# Fitting a minibinder to a colanic acid protein

A phenylalanine stands out from a sheet of mostly small residues on our target, an Escherichia coli protein involved in colanic acid production. The 89-residue minibinder lays its second and third helices across that ring. Every structure and binding effect here is a computed prediction, not a measurement.

Target sequence, possibly a single domain: MSNLDSGQLRPAGTVSATGASNLSDLEDKLAEKAREQGAKGYVINSAGGNDQMFGTATIYQITPPT

Starting binder: SPSPESKKLIKEIRKLVAELRKLFKEASKLKFSKKDRKTIKAMQKNVDIIASQVKENGDEQSEASHADEKEFLKELKKMLKKLIKKAKQ

Folding the sequences together gives this model.
């Protein structure tokens, strides 16, 4: 069974965040920004910092059917 | 085609990227703790990702996306300047 027939995930941009207290907080911030943009998924690109963490994530969308 | 606001933001993002790249070059001549070197490396990776996305897809990105990238780069610039200042004492 394949779910490729109804749509495919495509990269749809980047979201970013700063000021996160830890990695979990950063991921939450990036996920919320991804959700606000209607993304179906996201993958964190890079994260850094310590007590003020920062990072970006690539967001993904389903390609609209023709 | 991008809005006038998006065109302005793209310009500001390119300026911030250039400024950050100058600061990364300055930082490469200084000694940092292992922890701070890792932080600077992560900053570099994220700046390069944004620069690449603006270069390849900037006209197709939303104004909100550009505003987000601008604010992120501004915060990274502040953080990197603090790290450089700490290293110079």
């Amino acid at each position: 069974m394949s779910n490729l027939d109804s749509g495919q995930l495509r990269p749809a941009g980047t979201v970013s965040a700063t000021g996160a207290s830890n990695l979990s907080d950063l991921e939450d911030k990036l996920a919320e920004k991804a959700r606000e943009q209607g993304a179906k998924g996201y993958v964190i690109n890079s994260a850094g910092g310590n007590d003020q963490m920062f990072g970006t994530a690539t967001i993904y969308q389903i390609t609209p059917p023709t | 085609s991008p809005s006038p606001e998006s065109k302005k933001l793209i310009k500001e993002i390119r300026k911030l990227v250039a400024e950050l790249r100058k600061l990364f070059k300055e930082a490469s001549k200084l000694k940092f703790s292992k922890k701070d070197r890792k932080t600077i490396k992560a900053m570099q990776k994220n700046v390069d990702i944004i620069a690449s996305q603006v270069k390849e897809n900037g006209d197709e990105q939303s104004e909100a996306s550009h505003a987000d990238e601008k604010e992120f780069l501004k915060e990274l610039k502040k953080m990197l300047k603090k790290l450089i200042k700490k290293a110079k004492q």

Each variant is built on and compared with the template, the best design so far. Substitutions are always in the binder.

## The middle of helix 2

We begin with p.Met43Trp + p.Asn46Trp. Met43 rests on the target's ring, Phe54, while Asn46 hydrogen-bonds to target Ser46 and Thr56. This form is predicted to grip the target far less tightly. It finds no reliable placement, probably because the tryptophans are too bulky for this space.

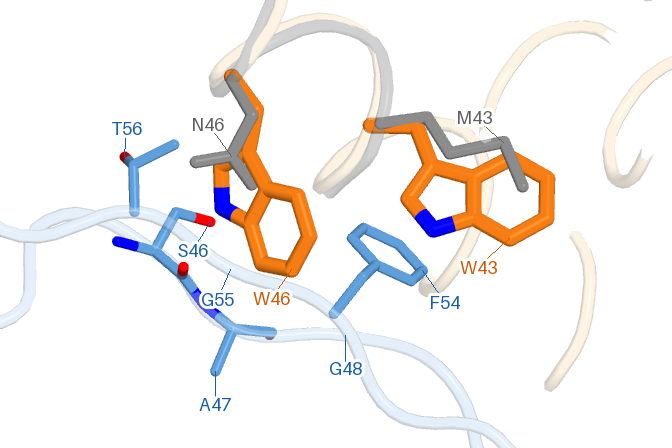
Here p.Met43Trp + p.Asn46Trp is laid onto the earlier pose near target Ser46, Phe54 and Thr56, with old side chains gray, new ones orange and target residues blue. Throughout, dashed lines are the polar contacts of just the one model drawn; the discussion ignores those that don't recur across predictions.

Next, p.Thr39His + p.Asn46Gln replaces the same asparagine and a threonine that touches target Phe54. Predicted binding deteriorates sharply. Gln46 still bonds to target Ser46 and Thr56, but His39 meets target Gly49 instead of the ring. Lost ring contact or crowding by the longer amide could be responsible.

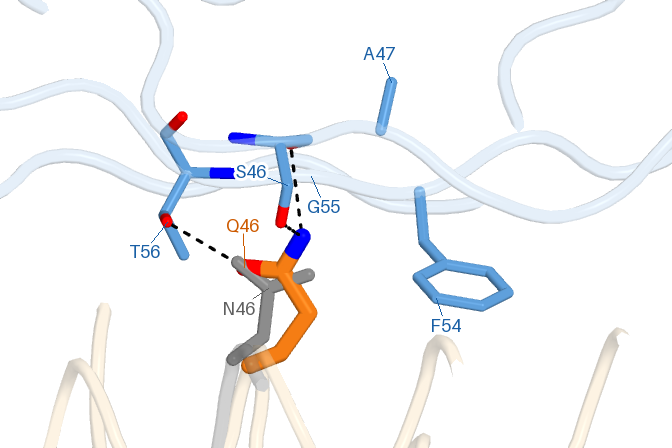
The p.Asn46Gln substitution beside target Ser46, Phe54 and Thr56.

In p.Val17Ile + p.Asn46Ala + p.Gln61Met, only Asn46 starts with lasting target contacts. Modelled affinity improves, and all three substitutions enter the template. Ala46 just grazes target Ser46 and Thr56, Ile17 and Met61 make no consistent contact, and binder Gln53 now leans on target Gly13. A small residue may let the helix settle without burying a polar group, though no variant isolates that effect.

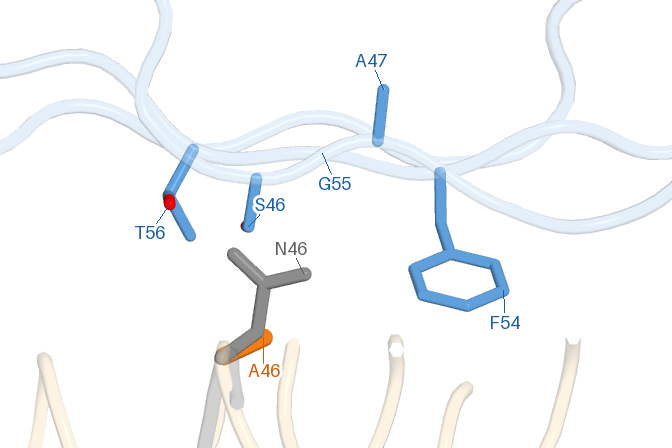
The p.Asn46Ala substitution facing target Ser46, Gly55 and Thr56.

## The rim of the site

With p.Asn57His + p.Met79Arg, we replace an unengaged asparagine and a methionine lying against target Phe54. This form is expected to grip about as tightly, so the template stays. His57 and Arg79 hydrogen-bond to the backbones of target Pro11 and Gln52, respectively, and binder Glu60 pairs with target Arg10. Binder Gln53 trades its bond to target Thr14 for one to the Gly13 backbone. Gains and losses may cancel.

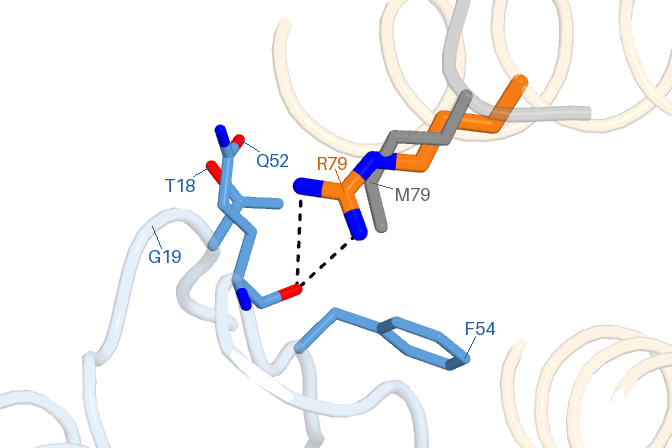
The p.Met79Arg substitution near target Thr18, Gln52 and Phe54.

The variant p.Ala46Asp + p.Ser52Lys + p.Met79Arg alters the same methionine, the lightly touching Ala46 and the noncontacting Ser52. Computed binding deteriorates. Arg79 again reaches target Gln52, Lys52 finds no partner, and Asp46 bonds to target Ser46 and Thr56. Those bonds may not repay the cost of taking a charge out of water.

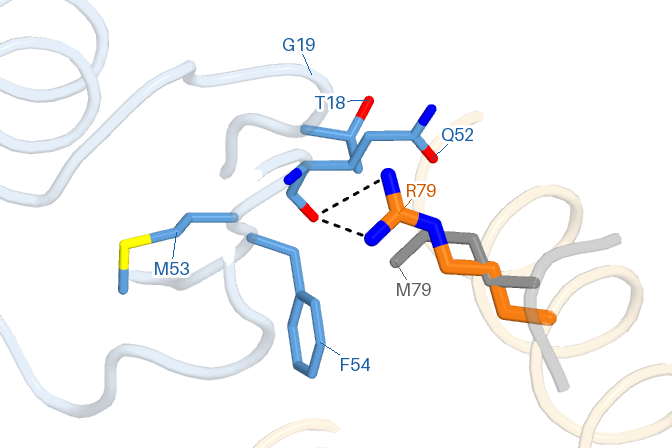
The p.Met79Arg substitution with target Gln52, Met53 and Phe54.

In p.Thr39Ser + p.Asp68Glu, the threonine touches target Gly49 and Phe54, and the aspartate brushes target Ser16 and Lys33. Predicted affinity diminishes. Ser39 bonds to the target's Gly49 backbone and Glu68 forms a salt bridge with target Lys33. Yet serine lacks threonine's methyl group and leaves the ring, a loss these polar gains may not offset.

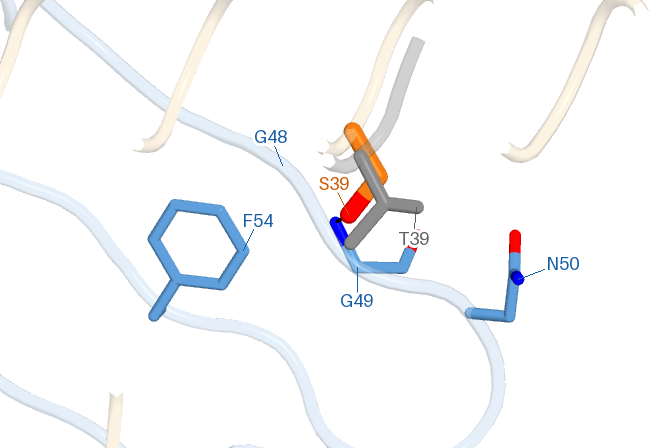
The p.Thr39Ser substitution beside target Gly49 and Phe54.

For p.Asn57His + p.Ser65Ala + p.Glu69Asp, Asn57 starts unengaged, Ser65 bonds to target Gln37, and Glu69 skims target Thr14. The modelled grip is about as tight, and the template stands. His57 makes no lasting contact this time, Ala65 and Asp69 only graze target Gln37 and Ser16, and binder Gln53 loses its bond to target Thr14. The lost bonds appear dispensable here.

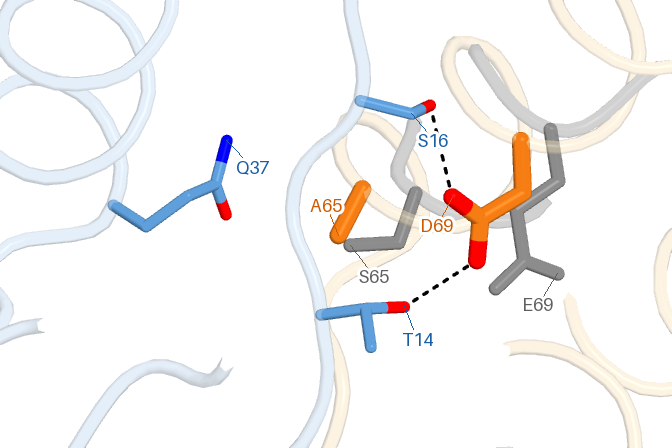
The p.Ser65Ala and p.Glu69Asp substitutions near target Thr14, Ser16 and Gln37.

## Around the target's Phe54

The pair p.Met43Leu + p.Glu75Phe changes residues resting on target Phe54 and Thr18, respectively. Predicted binding deteriorates greatly. Both new side chains touch the ring and Phe75 keeps the Thr18 contact, but binder Thr39 loses its hold on the ring. Flexible methionine may fit where branched leucine disturbs its neighbors.

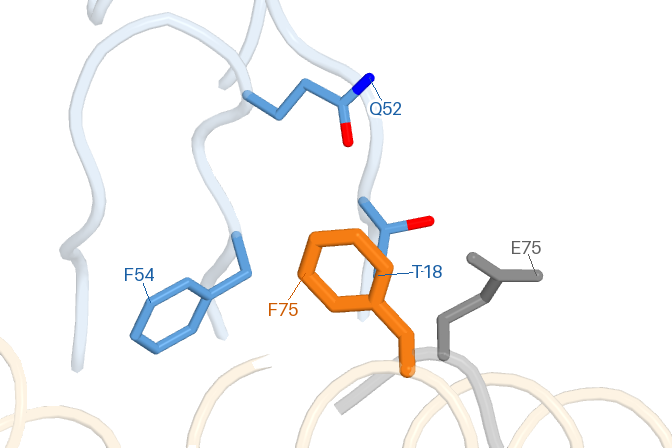
The p.Glu75Phe substitution beside target Thr18, Gln52 and Phe54.

In p.Met43Phe + p.Gln53Asn, that methionine changes along with a glutamine that lies over target Gly13 and bonds to target Thr14. Expected affinity falls far below the template's. Phe43 touches target Phe54, but binder Thr39 again loses it, suggesting a similar disturbance. The shorter Asn53 stays against the strand without the hydrogen bond.

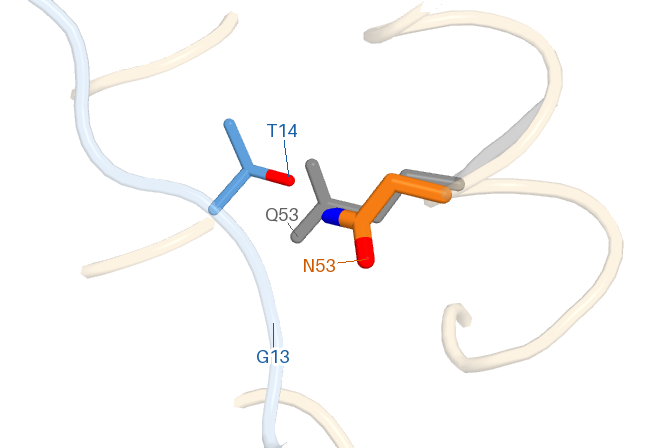
The p.Gln53Asn substitution over target Gly13 and Thr14.

Of the residues changed in p.Ser3Asn + p.Thr39Asn + p.Ser62Thr, only Thr39 steadily meets the target, at Gly49 and Phe54. This form is predicted to grip less tightly. Neither loop substitution makes contact, while Asn39 bonds to the target's Gly49 backbone and leaves the ring. All three replacements for Thr39 give up the ring, a plausible shared cost.

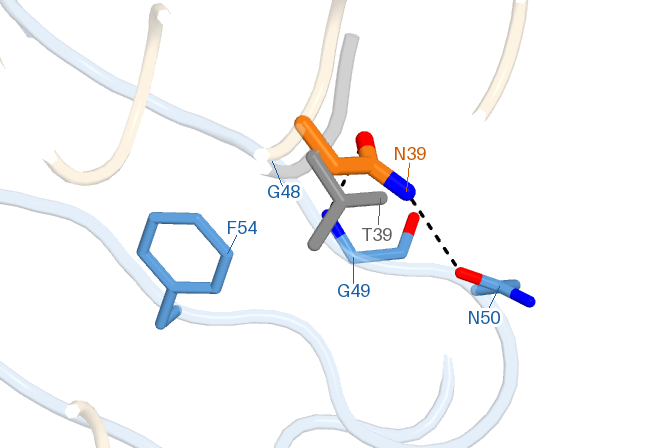
The p.Thr39Asn substitution beside target Gly49, Asn50 and Phe54.

With p.Ala42Trp + p.Gln53Arg + p.Glu69His, an alanine against target Phe54 changes alongside two residues near target Thr14. Computed binding deteriorates severely. No dependable complex emerges, so there are no contacts to read, though tryptophan in alanine's space is an obvious suspect.

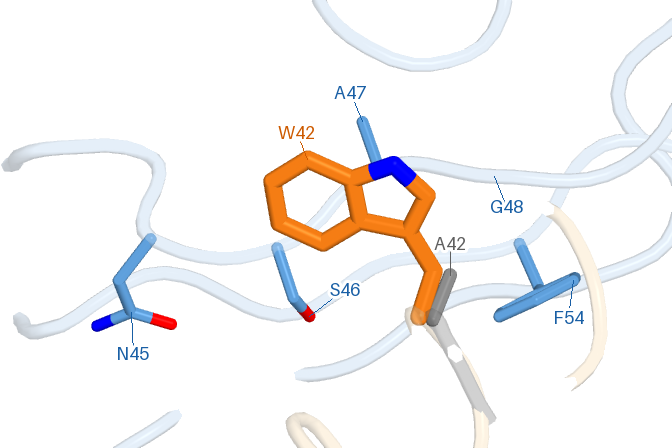
The p.Ala42Trp substitution among target Ser46, Gly48 and Phe54.

In p.Ala42Gly + p.Phe72Ala, the same alanine changes with a phenylalanine spanning target Ser16 to Thr18 and Phe54 to Thr56. Modelled affinity drops steeply. Gly42 hardly reaches target Phe54, and Ala72 only brushes target Ser16 and Thr18. The interface probably becomes hollow, and glycine may also weaken the helix.

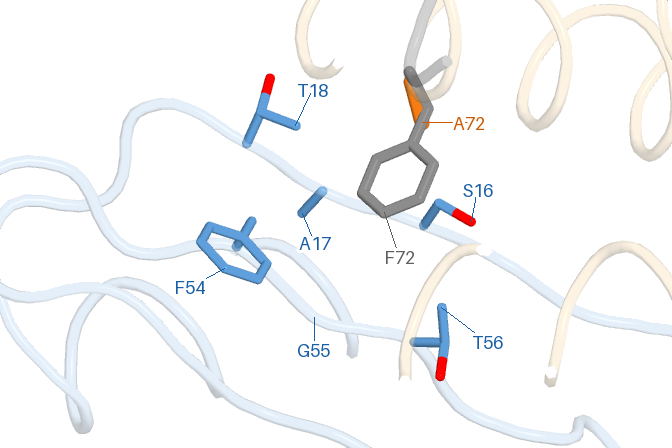
The p.Phe72Ala substitution over target Ser16, Thr18, Phe54 and Thr56.

The variant p.Ala42Leu + p.Lys45Arg replaces that alanine and a lysine that bonds to the target's Asn45 backbone and touches target Ser46. Its predicted grip is much weaker. Leu42 contacts target Gly48 and Phe54, while Arg45 keeps the bond but leaves Ser46. With larger and smaller replacements both faring poorly, position 42 seems sized for alanine, although it never changes alone.

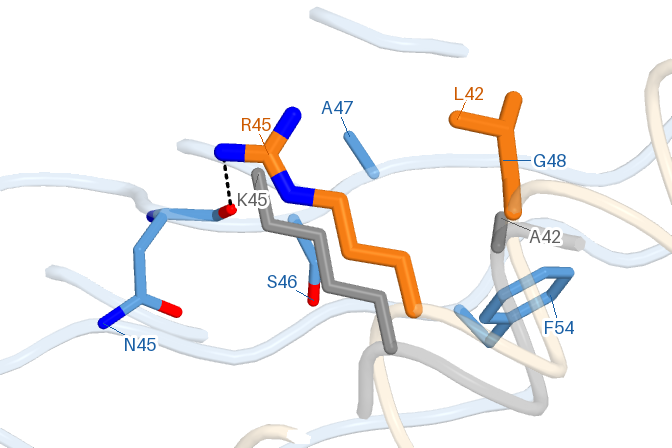
The p.Ala42Leu + p.Lys45Arg pair near target Asn45, Ser46, Gly48 and Phe54.

## The neighboring strand and helix 3

In p.Gln53Leu + p.Asp68Gln, the glutamine bonds to target Thr14 and the aspartate sits loosely by target Ser16 and Lys33. Expected binding deteriorates markedly. Leu53 still covers target Gly13 and Thr14 but cannot offer a side-chain hydrogen bond, and Gln68 makes only glancing contacts. This strand may need a polar partner, and removing the charge near Lys33 could also hurt.

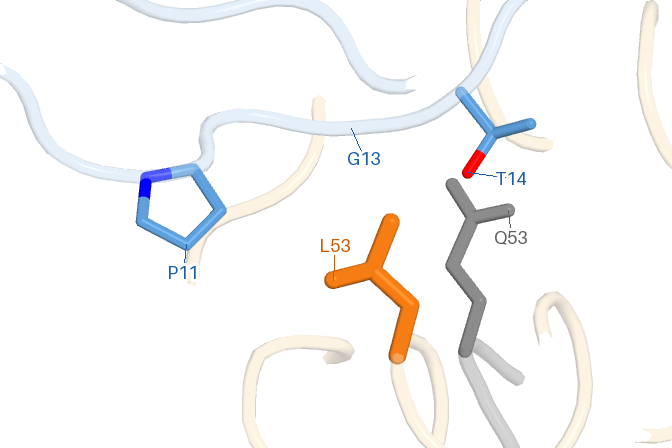
The p.Gln53Leu substitution near target Pro11, Gly13 and Thr14.

The pair p.Phe72Val + p.Met79Ser replaces two residues that both touch target Phe54. Predicted affinity is greatly diminished. Val72 keeps target Ser16 to Thr18 but misses Phe54 to Thr56, Ser79 makes no contact, and binder Thr39 leaves the ring too. Like alanine, valine seems too short to bridge the strands.

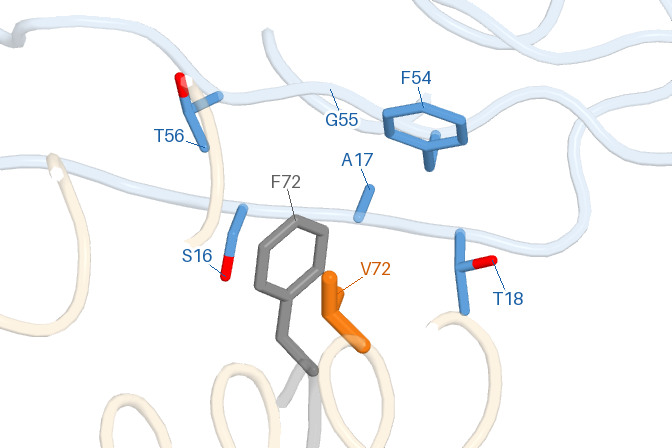
The p.Phe72Val substitution facing target Ser16, Thr18, Phe54 and Thr56.

In p.Ser65Ala + p.Met79Arg, the serine bonds to target Gln37 and the methionine rests on target Phe54. This form is predicted to grip far more tightly and becomes the template. Ala65 only grazes target Gln37, while Arg79 bonds to the target's Gln52 backbone. Binder Ala42 gains a backbone bond to target Ser46, and binder Ile50 meets target Thr14 and Thr56. Meanwhile, binder Gln53 loses its bond to target Thr14, and binder Phe72 leaves target Thr56.

The helices may be seated better, but the contacts do not explain the size of the gain. Both substitutions appeared earlier with other partners and no net benefit, so neither earns sole credit.

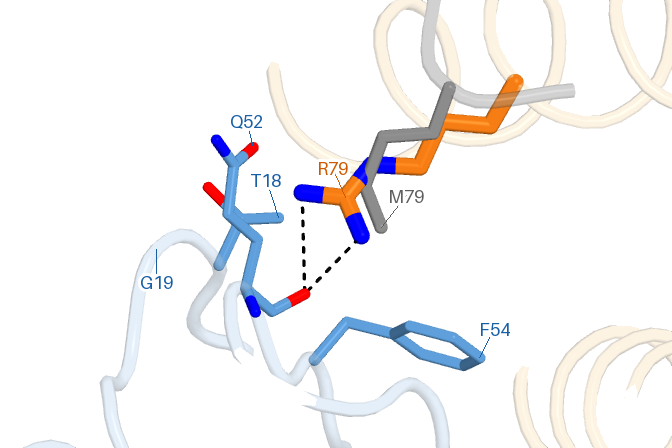
The p.Met79Arg substitution beside target Gly19, Gln52 and Phe54.

## What this target wants

The best design carries p.Val17Ile + p.Asn46Ala + p.Gln61Met + p.Ser65Ala + p.Met79Arg. It has a confidently modelled interface and is predicted to bind far better than the start.

Final binder: SPSPESKKLIKEIRKLIAELRKLFKEASKLKFSKKDRKTIKAMQKAVDIIASQVKENGDEMSEAAHADEKEFLKELKKRLKKLIKKAKQ

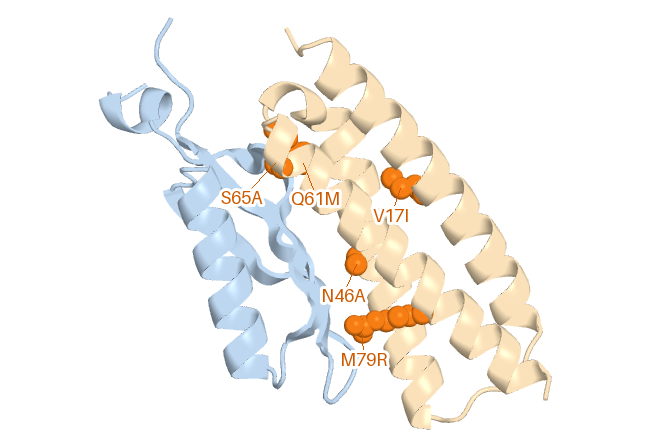
The whole final complex, with the target pale blue, the binder pale orange and side chains that differ from the start as orange spheres.

The predictions favor a close, largely nonpolar fit around target Phe54, made by the binder's Thr39, Ala42, Met43, Phe72 and Leu76. They prefer threonine's methyl at binder position 39, alanine at 42 and 46, flexible methionine at 43, and an aromatic ring at 72 to span the strands.

At the rim, they favor long polar side chains that reach the target's backbone: binder Lys45 to Asn45, Gln53 to Gly13, and Arg79 to Gln52, the last together with Ala65. Binder Glu60 adds a salt bridge to target Arg10, and binder Glu69 bonds to target Thr14 and Ser16.

Because substitutions always come in groups, these preferences are inferences. They argue against bulk at binder positions 42 and 46, charge at 46, reshaping Met43, shrinking Phe72, or trading Thr39's ring contact for a hydrogen bond.